Scientist: The starting design is an antibody Fv against a four helix bundle protein from an Acidobacteriota bacterium, with residues numbered sequentially along each chain.

Target: MTHERRITDFKDLEVWRAARVLRSEMYRVAGSLPDFEKFGLASQLRRAATSVTPNIAEGFGRFGYQENIQFCRQARGSIFELRDHLTTCVDQGYLELSEAKRLDSMAQRVAQILNGYLRSTLKLKMQKES

Starting design: VH: EVQLVQSGAEVKKPGESLNISCKASGYTFTNYDIAWVRQLPGKGLEWMGIIFTGFSATRYSPSFQGQVTISADKSISTAYLQWRSLKASDSAVYYCARRERRYFSFDLWGRGTLVTVSS VL: QSVLTQPPSVSGAPGQRVTISCAGSSSDTGGRNSFYWYQQLPGTAPKLLIYGNDERPSGVPDRFSGSKSGTSASLAITGLQAEDEADYYCQSTASSGGPIAVFGTGTKVTVL

Folding the sequences together gives this model.
Amino acid sequence: MTHERRITDFKDLEVWRAARVLRSEMYRVAGSLPDFEKFGLASQLRRAATSVTPNIAEGFGRFGYQENIQFCRQARGSIFELRDHLTTCVDQGYLELSEAKRLDSMAQRVAQILNGYLRSTLKLKMQKES
Amino acid sequence: EVQLVQSGAEVKKPGESLNISCKASGYTFTNYDIAWVRQLPGKGLEWMGIIFTGFSATRYSPSFQGQVTISADKSISTAYLQWRSLKASDSAVYYCARRERRYFSFDLWGRGTLVTVSS
Amino acid sequence: QSVLTQPPSVSGAPGQRVTISCAGSSSDTGGRNSFYWYQQLPGTAPKLLIYGNDERPSGVPDRFSGSKSGTSASLAITGLQAEDEADYYCQSTASSGGPIAVFGTGTKVTVL
């Protein structure tokens, strides 16, 4: 009763907190790339990484469940884009395979949490529409 | 045969320029990167820098930034290590090593180039 | 800038087991990246002995084994032989500087 985790802001969402950690790791990877990639892969990594959390936050801030679902789907798309960029990092010799696997597992975990959040939001939508 | 063949030993004076080479054979040059490693007499291995052979991009150890130039000529599968002005403290053995990208291992090494700088 | 610290020397009799430690700091981040080991026989170029913490290239005997714990790594040589007398180096990458290799300080193995 006196101590209960409550969702009163997007920062309380497990998915947002997990996505924030993923964002930090993608920034570290982007910063480690050679100067050749400054406006290429490094820029694309940062762009995709900074697309995940604001889509979750914007979806949370919308009154309509359908709008939240749409933003969650965009966030999921950006997570998968990051997973593709990690394969490029390995192929180009920027990132060890073992570290890329660790980061890919992290991205998959965020997607799993997001899918759960998406299912819960769909459930609430159907309840309101009935 | 898969190998890295380095240029021969050099005897130089302080202030002279030098370009030593590392020619790859038996594999696709642009599928691997080439690093340069210094070993001072009686000392350990020091990573100097690397060339990403696919794009000719380079990265240097902070200790060697501005001290040497690493380059490559893809048409002849050859990497280079260059000094504009040698110092006596540059006397060492210099190895080129092929870097495997997935594991960051140096799985193939040249035999080394002995550089002696003395007045 | 941090280094990978190894004991300067270790020794053992033929047939014995020796281990070589390789200690990184948090700034060298053995925690994110793999460790690699090289053998350098006197007067020769280094040779890859262990990659990816514990994998052996073709032709490396199974009496050589590697392991990682946190930011530290270890190379074990069992059934020590006279031909194992060499310098051994660990290697990892710097966490703050991208794909920049860091070699350990080196360990001389002496066979008694």
């Amino acid at each position: 009763m006196t101590h209960e985790r409550r969702i009163t802001d997007f920062k309380d969402l497990e998915v947002w907190r997990a996505a924030r950690v993923l964002r930090s790791e993608m920034y570290r990877v982007a910063g480690s790339l050679p100067d050749f990639e400054k406006f290429g892969l490094a820029s694309q990594l940062r762009r995709a990484a900074t697309s995940v959390t604001p889509n979750i936050a914007e979806g949370f801030g919308r009154f309509g469940y359908q709008e939240n679902i749409q933003f969650c789907r965009q966030a999921r798309g950006s997570i998968f884009e990051l997973r593709d960029h990690l394969t490029t990092c390995v192929d180009q010799g920027y990132l060890e395979l073992s570290e890329a696997k660790r980061l890919d597992s992290m991205a998959q975990r965020v997607a799993q949490i997001l899918n759960g959040y998406l299912r819960s939001t769909l459930k609430l939508k159907m309840q309101k529409e009935s | 045969e898969v190998q890295l063949v380095q240029s021969g030993a050099e005897v130089k004076k302080p202030g002279e320029s030098l370009n030593i080479s590392c020619k790859a054979s038996g594999y696709t040059f642009t599928n691997y990167d080439i690093a340069w490693v210094r070993q001072l007499p009686g000392k350990g291995l020091e990573w100097m820098g690397i060339i990403f052979t696919g794009f000719s991009a380079t990265r240097y150890s902070p200790s060697f930034q501005g001290q040497v130039t690493i380059s490559a000529d893809k048409s002849i599968s050859t990497a280079y290590l260059q000094w504009r002005s040698l110092k006596a403290s540059d006397s060492a053995v210099y190895y080129c090593a092929r870097r495997e990208r997935r594991y960051f291992s140096f799985d193939l090494w040249g035999r080394g180039t002995l550089v002696t700088v003395s007045s | 800038q941090s280094v990978l610290t190894q004991p300067p020397s270790v020794s053992g009799a033929p047939g014995q087991r020796v281990t070589i430690s390789c200690a990184g700091s948090s700034s060298d981040t053995g925690g994110r990246n793999s460790f690699y080991w090289y053998q350098q026989l006197p007067g020769t170029a280094p040779k890859l002995l262990i990659y990816g913490n514990d994998e052996r290239p073709s032709g490396v005997p199974d009496r050589f084994s590697g392991s990682k714990s946190g930011t530290s790594a270890s190379l074990a040589i069992t059934g020590l032989q006279a031909e194992d007398e060499a310098d051994y180096y660990c290697q990892s990458t710097a966490s703050s500087g991208g794909p920049i290799a860091v070699f350990g300080t080196g360990t001389k193995v002496t066979v008694l």

How does it sit?

Colleague: Every structure and binding effect here is a prediction, not an experimental finding. The heavy chain covers the target's loop from Gly93 to Glu96 and the patch around Pro34 and Phe36. The light chain meets the target's Glu96 and Ser98 and a charged helical surface nearby.

Scientist: The best design at each round is our reference. True or false: mutating light arginine 32 to tyrosine weakens predicted binding.

Colleague: True, severely. Light Arg32 forms a salt bridge with target Glu25 and rests against Glu99, near Arg28 and Arg102. The variant has no reliable pose, so I can only suggest that a bulky ring suits this charged patch poorly.

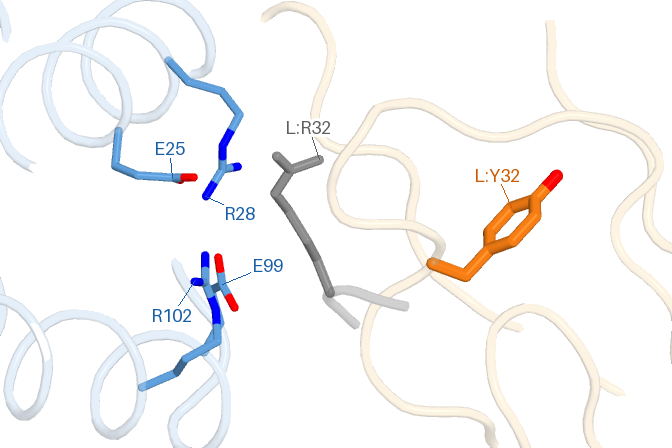
Light arginine 32 to tyrosine, overlaid on the reference pose near target Glu25, Arg28, Glu99 and Arg102, with the old side chain gray, the new orange and the target blue. Here and below, any dashes link polar atoms that lie close in one sampled model; the description keeps to bonds found in a majority of the models.

Scientist: Which way does predicted affinity move with heavy arginine 102 to tryptophan?

Colleague: Sharply downward. Heavy Arg102 makes a backbone-to-backbone hydrogen bond with target Leu97. Tryptophan could in principle keep that bond, but no dependable complex emerges, so side-chain shape or charge probably matters too.

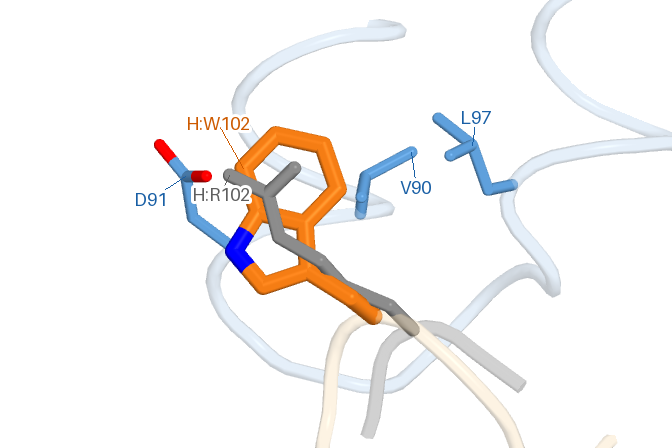
Heavy arginine 102 to tryptophan, with target Val90, Asp91 and Leu97.

Scientist: Does heavy arginine 102 to aspartate, with heavy phenylalanine 104 to leucine, outperform the reference?

Colleague: No, it is predicted to underperform badly, and its placement is uncertain. One mutation reverses a charge near target Asp91; the other removes a ring lying along the target's Gly93, Tyr94, Leu95 and Glu96. Either could be responsible.

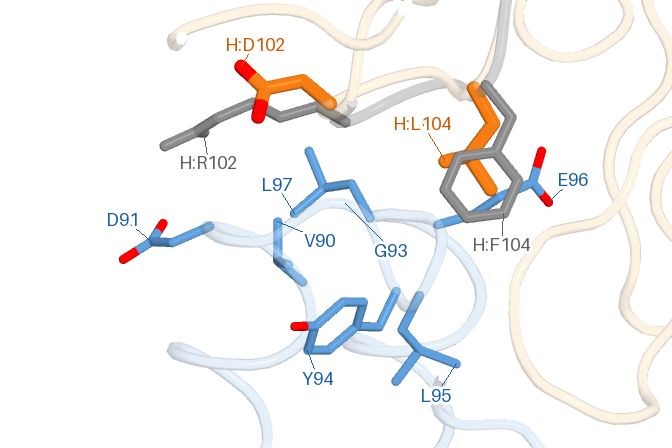
Heavy arginine 102 to aspartate and phenylalanine 104 to leucine, overlaid on the reference pose beside target Asp91 and Gly93 through Leu97.

Scientist: Is binding better with light proline 99 to histidine?

Colleague: No, it is modelled as about the same. Proline grazes target Ser32 and Gly93, whereas histidine hydrogen bonds to the Ser32 backbone and leans on Tyr94. Heavy Phe52 loses its own contact with Tyr94, perhaps cancelling the gain. We keep proline.

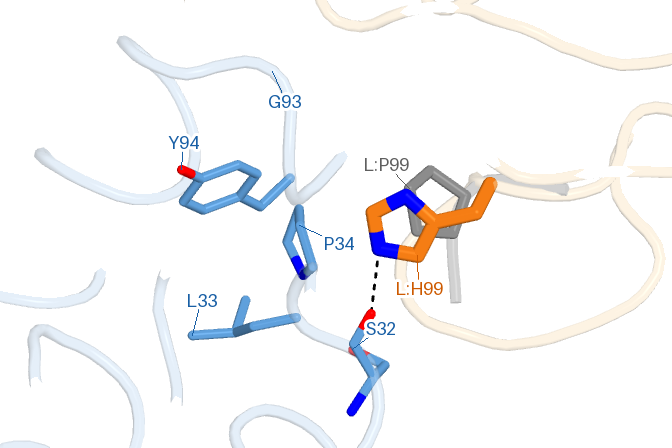
Light proline 99 to histidine, with target Ser32, Pro34, Gly93 and Tyr94.

Scientist: Could heavy phenylalanine 52 to tyrosine, tyrosine 103 to glutamate and phenylalanine 104 to isoleucine, plus light asparagine 33 to aspartate, tighten the hold?

Colleague: The predicted hold is far looser, with no trustworthy pose. Heavy Tyr103 and light Asn33 both skim target Glu96, so acids there might repel it. The ring of heavy Phe104 also goes, and these effects cannot be separated.

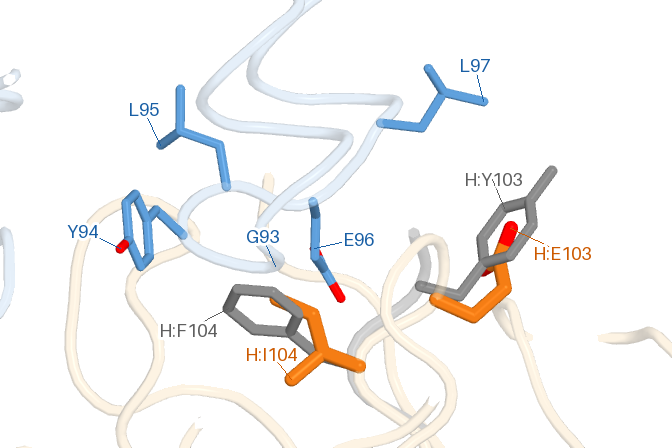
Heavy phenylalanine 104 to isoleucine and tyrosine 103 to glutamate, with target Gly93 through Leu97.

Scientist: Better, worse or a tie for heavy arginine 101 to phenylalanine?

Colleague: Much worse, by prediction. Heavy Arg101 lies against target Gln92 and Gly93, and the variant cannot be placed with confidence. A rigid, nonpolar ring may be a poor partner for the backbone oxygens at this helix end.

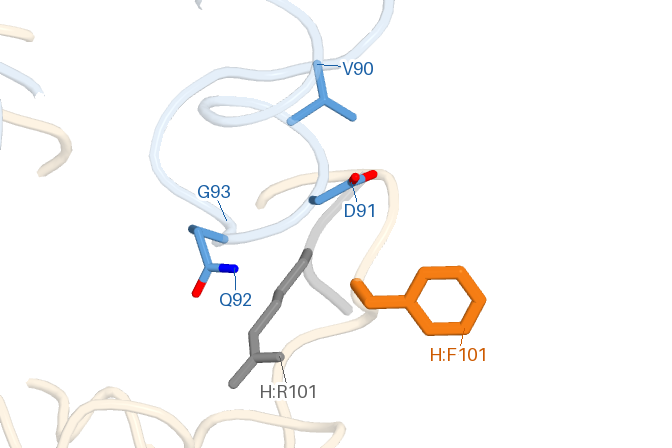
Heavy arginine 101 to phenylalanine, overlaid on the reference pose beside target Val90 through Gly93.

Scientist: True or false: heavy arginine 99 to serine binds less well than the reference.

Colleague: True, far less well in the prediction, and the pose becomes uncertain. Heavy Arg99 hydrogen bonds to the backbone of target Gly93, which serine is probably too short to reach.

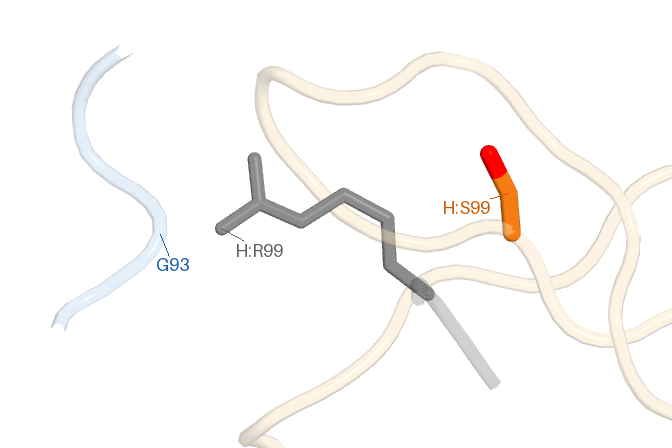
Heavy arginine 99 to serine, with target Gly93.

Scientist: Where does affinity go with heavy phenylalanine 52 to tyrosine and light asparagine 33 to serine?

Colleague: Predicted affinity rises, making this the new reference. Heavy Tyr52 covers target Pro34 and Tyr94 as phenylalanine does, while light Ser33 brushes Ser98 as well as Glu96. Such small differences don't explain the gain or show which mutation supplies it.

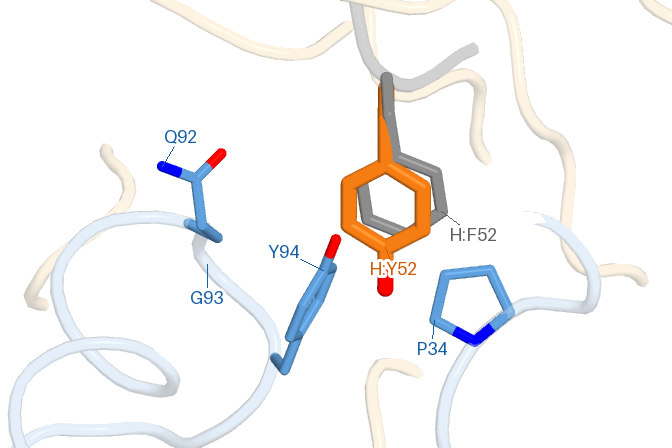
Heavy phenylalanine 52 to tyrosine, with target Pro34, Gln92, Gly93 and Tyr94.

Scientist: Is it correct that heavy phenylalanine 104 to leucine, with light arginine 32 to threonine, beats that reference?

Colleague: Incorrect; its predicted binding falls far short. Leucine keeps target Gly93 and Glu96 but loses Leu95. Threonine keeps Glu99 but no longer rests against target Arg28 and Arg102. Light Ser34 also drops its hydrogen bond to target Ser98. The smaller side chains may cover too little surface.

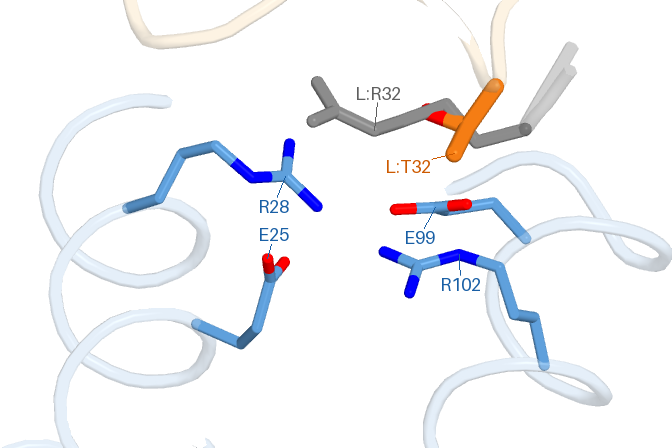
Light arginine 32 to threonine, with target Glu25, Arg28, Glu99 and Arg102.

Scientist: Does heavy aspartate 33 to glycine improve binding?

Colleague: No, it is computed to be worse. Aspartate has only a faint contact with target Gln92, and glycine has no steady one. Heavy Arg101 trades its contact with Gln92 for a hydrogen bond to the target's Asp91 backbone, so the aspartate may help position its neighbours.

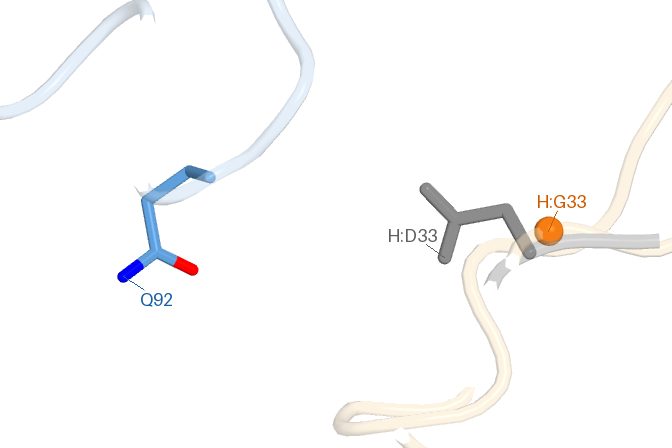
Heavy aspartate 33 to glycine, with target Gln92.

Scientist: Might heavy arginine 101 to tyrosine and phenylalanine 104 to tyrosine, with light serine 95 to threonine and proline 99 to isoleucine, give a firmer grip?

Colleague: The expected grip is much weaker, with no credible pose. Both heavy positions press on the target's loop at Gly93, while the light ones only graze Arg28 and Ser32. A ring at heavy 101 is suspect, given phenylalanine's result, but isn't isolated here.

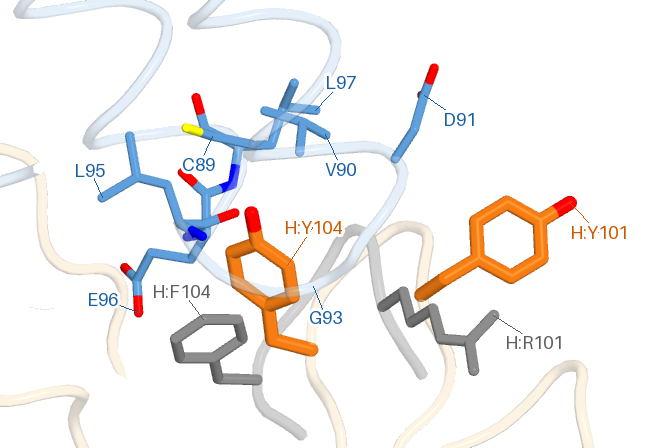
Heavy phenylalanine 104 to tyrosine and arginine 101 to tyrosine, overlaid on the reference pose near target Asp91, Gly93, Leu95 and Glu96.

Scientist: How would you tag heavy arginine 59 to valine and tyrosine 103 to tryptophan, with light serine 33 to glutamine and tyrosine 36 to leucine: better, worse or tie?

Colleague: Worse, as modelled. Tryptophan settles against target Leu97, but valine gives up a hydrogen bond to the target's Ser32 backbone. Both new light residues lose touch with target Glu96, and light Ser34 loses its backbone bond there. Weaker support around that acid may outweigh the added packing.

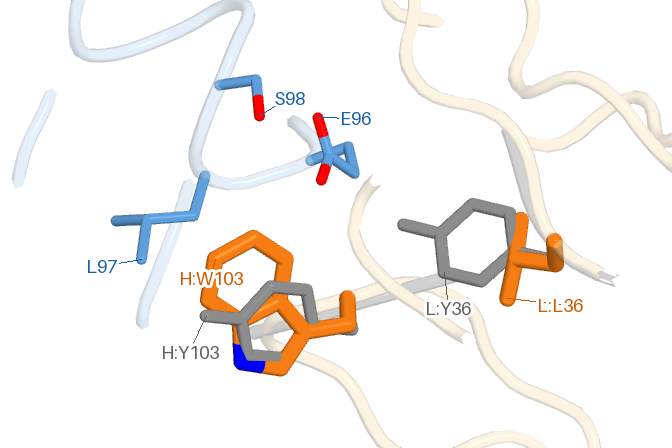
Heavy tyrosine 103 to tryptophan and light tyrosine 36 to leucine, with target Glu96, Leu97 and Ser98.

Scientist: True or false: light tyrosine 36 to arginine lowers predicted affinity.

Colleague: False; it rises, and we carry this forward. A marginal contact with target Glu96 becomes a salt bridge, so charge pairing is the likely reason. Light Ser33 gains a hydrogen bond to Glu96, and heavy Arg102 and Tyr103 close against target Leu97, although light Ser34 releases Ser98.

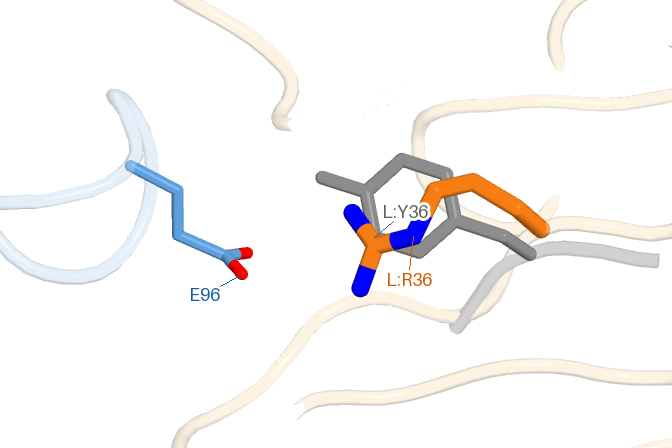
Light tyrosine 36 to arginine, with target Glu96.

Scientist: In which direction does light serine 34 to aspartate move affinity?

Colleague: Upward in the prediction, so it joins the reference. Aspartate keeps the backbone hydrogen bond to target Glu96 and swaps serine's other bond there for one to Ser98. It puts like charges together, but light Arg36 may offset that. Heavy Phe55 also gains contact with target Gln92.

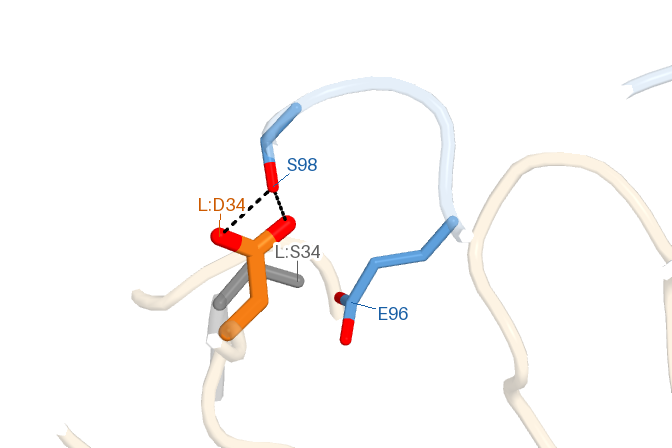
Light serine 34 to aspartate, with target Glu96 and Ser98.

Scientist: Is it fair to say heavy tyrosine 52 to serine, with light glycine 98 to proline, outperforms the reference?

Colleague: No, it is expected to underperform. Serine leaves target Pro34 and Tyr94, and proline loses glycine's glancing contact with target Ser32. Lost nonpolar packing is a plausible cause, though proline could also distort its loop.

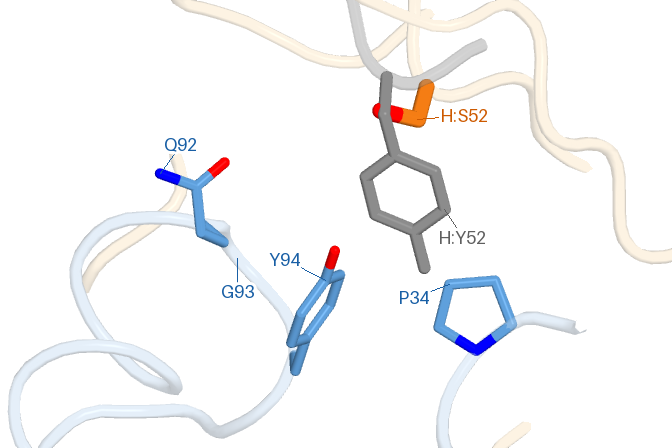
Heavy tyrosine 52 to serine, with target Pro34, Gln92, Gly93 and Tyr94.

Scientist: Is binding better with heavy aspartate 33 to tyrosine, tyrosine 52 to isoleucine, phenylalanine 55 to lysine and arginine 59 to leucine?

Colleague: Yes, predicted binding improves, and we keep them all. Heavy Tyr33 goes beyond aspartate's faint touch, lying on target Gly93 and hydrogen bonding to the Gln92 and Gly93 backbone. Heavy Ile52 keeps Pro34 and exchanges Tyr94 for Phe36. Heavy Lys55 retains Phe36 but not Gln92, and heavy Leu59 forfeits the bond to Ser32. Heavy Arg101 gains a bond to the Asp91 backbone. The new hydrogen bonds may help, but the credit belongs to the set.

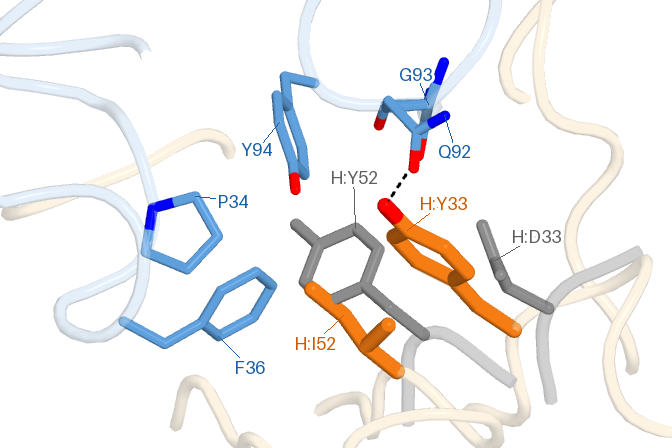
Heavy tyrosine 52 to isoleucine and aspartate 33 to tyrosine, with target Pro34, Phe36, Gln92, Gly93 and Tyr94.

Scientist: Could light arginine 32 to glutamine tighten the hold?

Colleague: No, the computed hold stays similar, and arginine remains. Glutamine gives up salt bridges to target Glu25 and Glu99 but also escapes repulsion from the target's Arg28 and Arg102. Those effects may balance, so positive charge seems dispensable here.

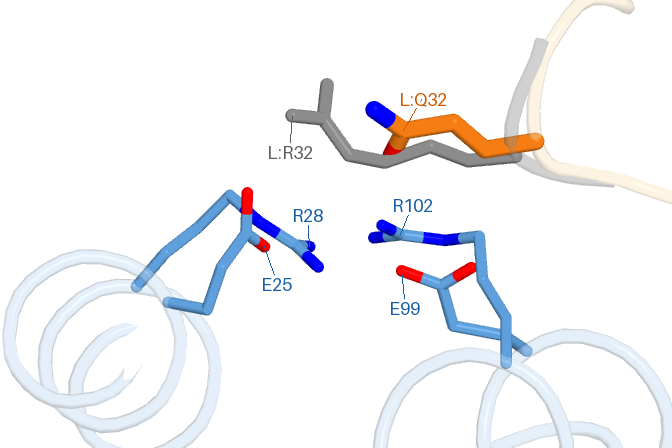
Light arginine 32 to glutamine, with target Glu25, Arg28, Glu99 and Arg102.

Scientist: Which design is best overall?

Colleague: The one from round sixteen, predicted to bind far better than the start, with a confidently modelled interface. It carries heavy Tyr33, Ile52, Lys55 and Leu59, and light Ser33, Asp34 and Arg36.

Final design: VH: EVQLVQSGAEVKKPGESLNISCKASGYTFTNYYIAWVRQLPGKGLEWMGIIITGKSATLYSPSFQGQVTISADKSISTAYLQWRSLKASDSAVYYCARRERRYFSFDLWGRGTLVTVSS VL: QSVLTQPPSVSGAPGQRVTISCAGSSSDTGGRSDFRWYQQLPGTAPKLLIYGNDERPSGVPDRFSGSKSGTSASLAITGLQAEDEADYYCQSTASSGGPIAVFGTGTKVTVL

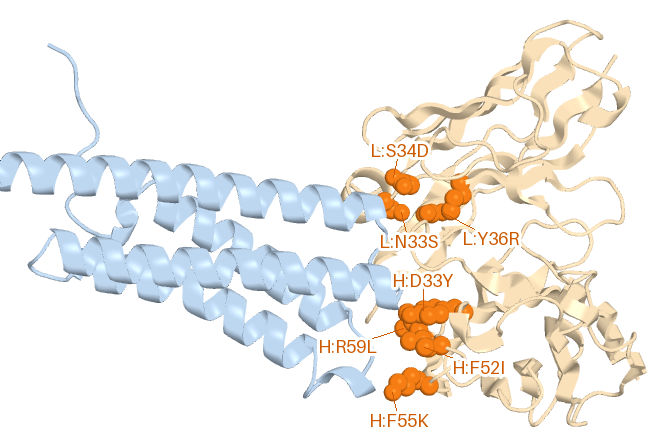
The final complex, with the target pale blue, the binder pale orange and side chains that differ from the start as orange spheres.

Scientist: So what does this target want from a binder?

Colleague: The predictions favor hydrogen bond donors for the target's backbone from Asp91 to Gly93, supplied by heavy Arg99, Arg101 and Tyr33. They favor heavy Arg102, which ends up paired with target Asp91 and backbone-bonded to Leu97. Target Glu96 suits a positive charge at light 36, with small polar residues at light 33 and 34. Nonpolar bulk at heavy 52 suits the target's Pro34 patch, and phenylalanine at heavy 104 looks safest along the loop, though it is never changed alone. Light 32 accepts a long polar side chain, charged or neutral.

They disfavor aromatic rings at heavy 101, heavy 102 and light 32, a short side chain at heavy 99, and glycine at heavy 33.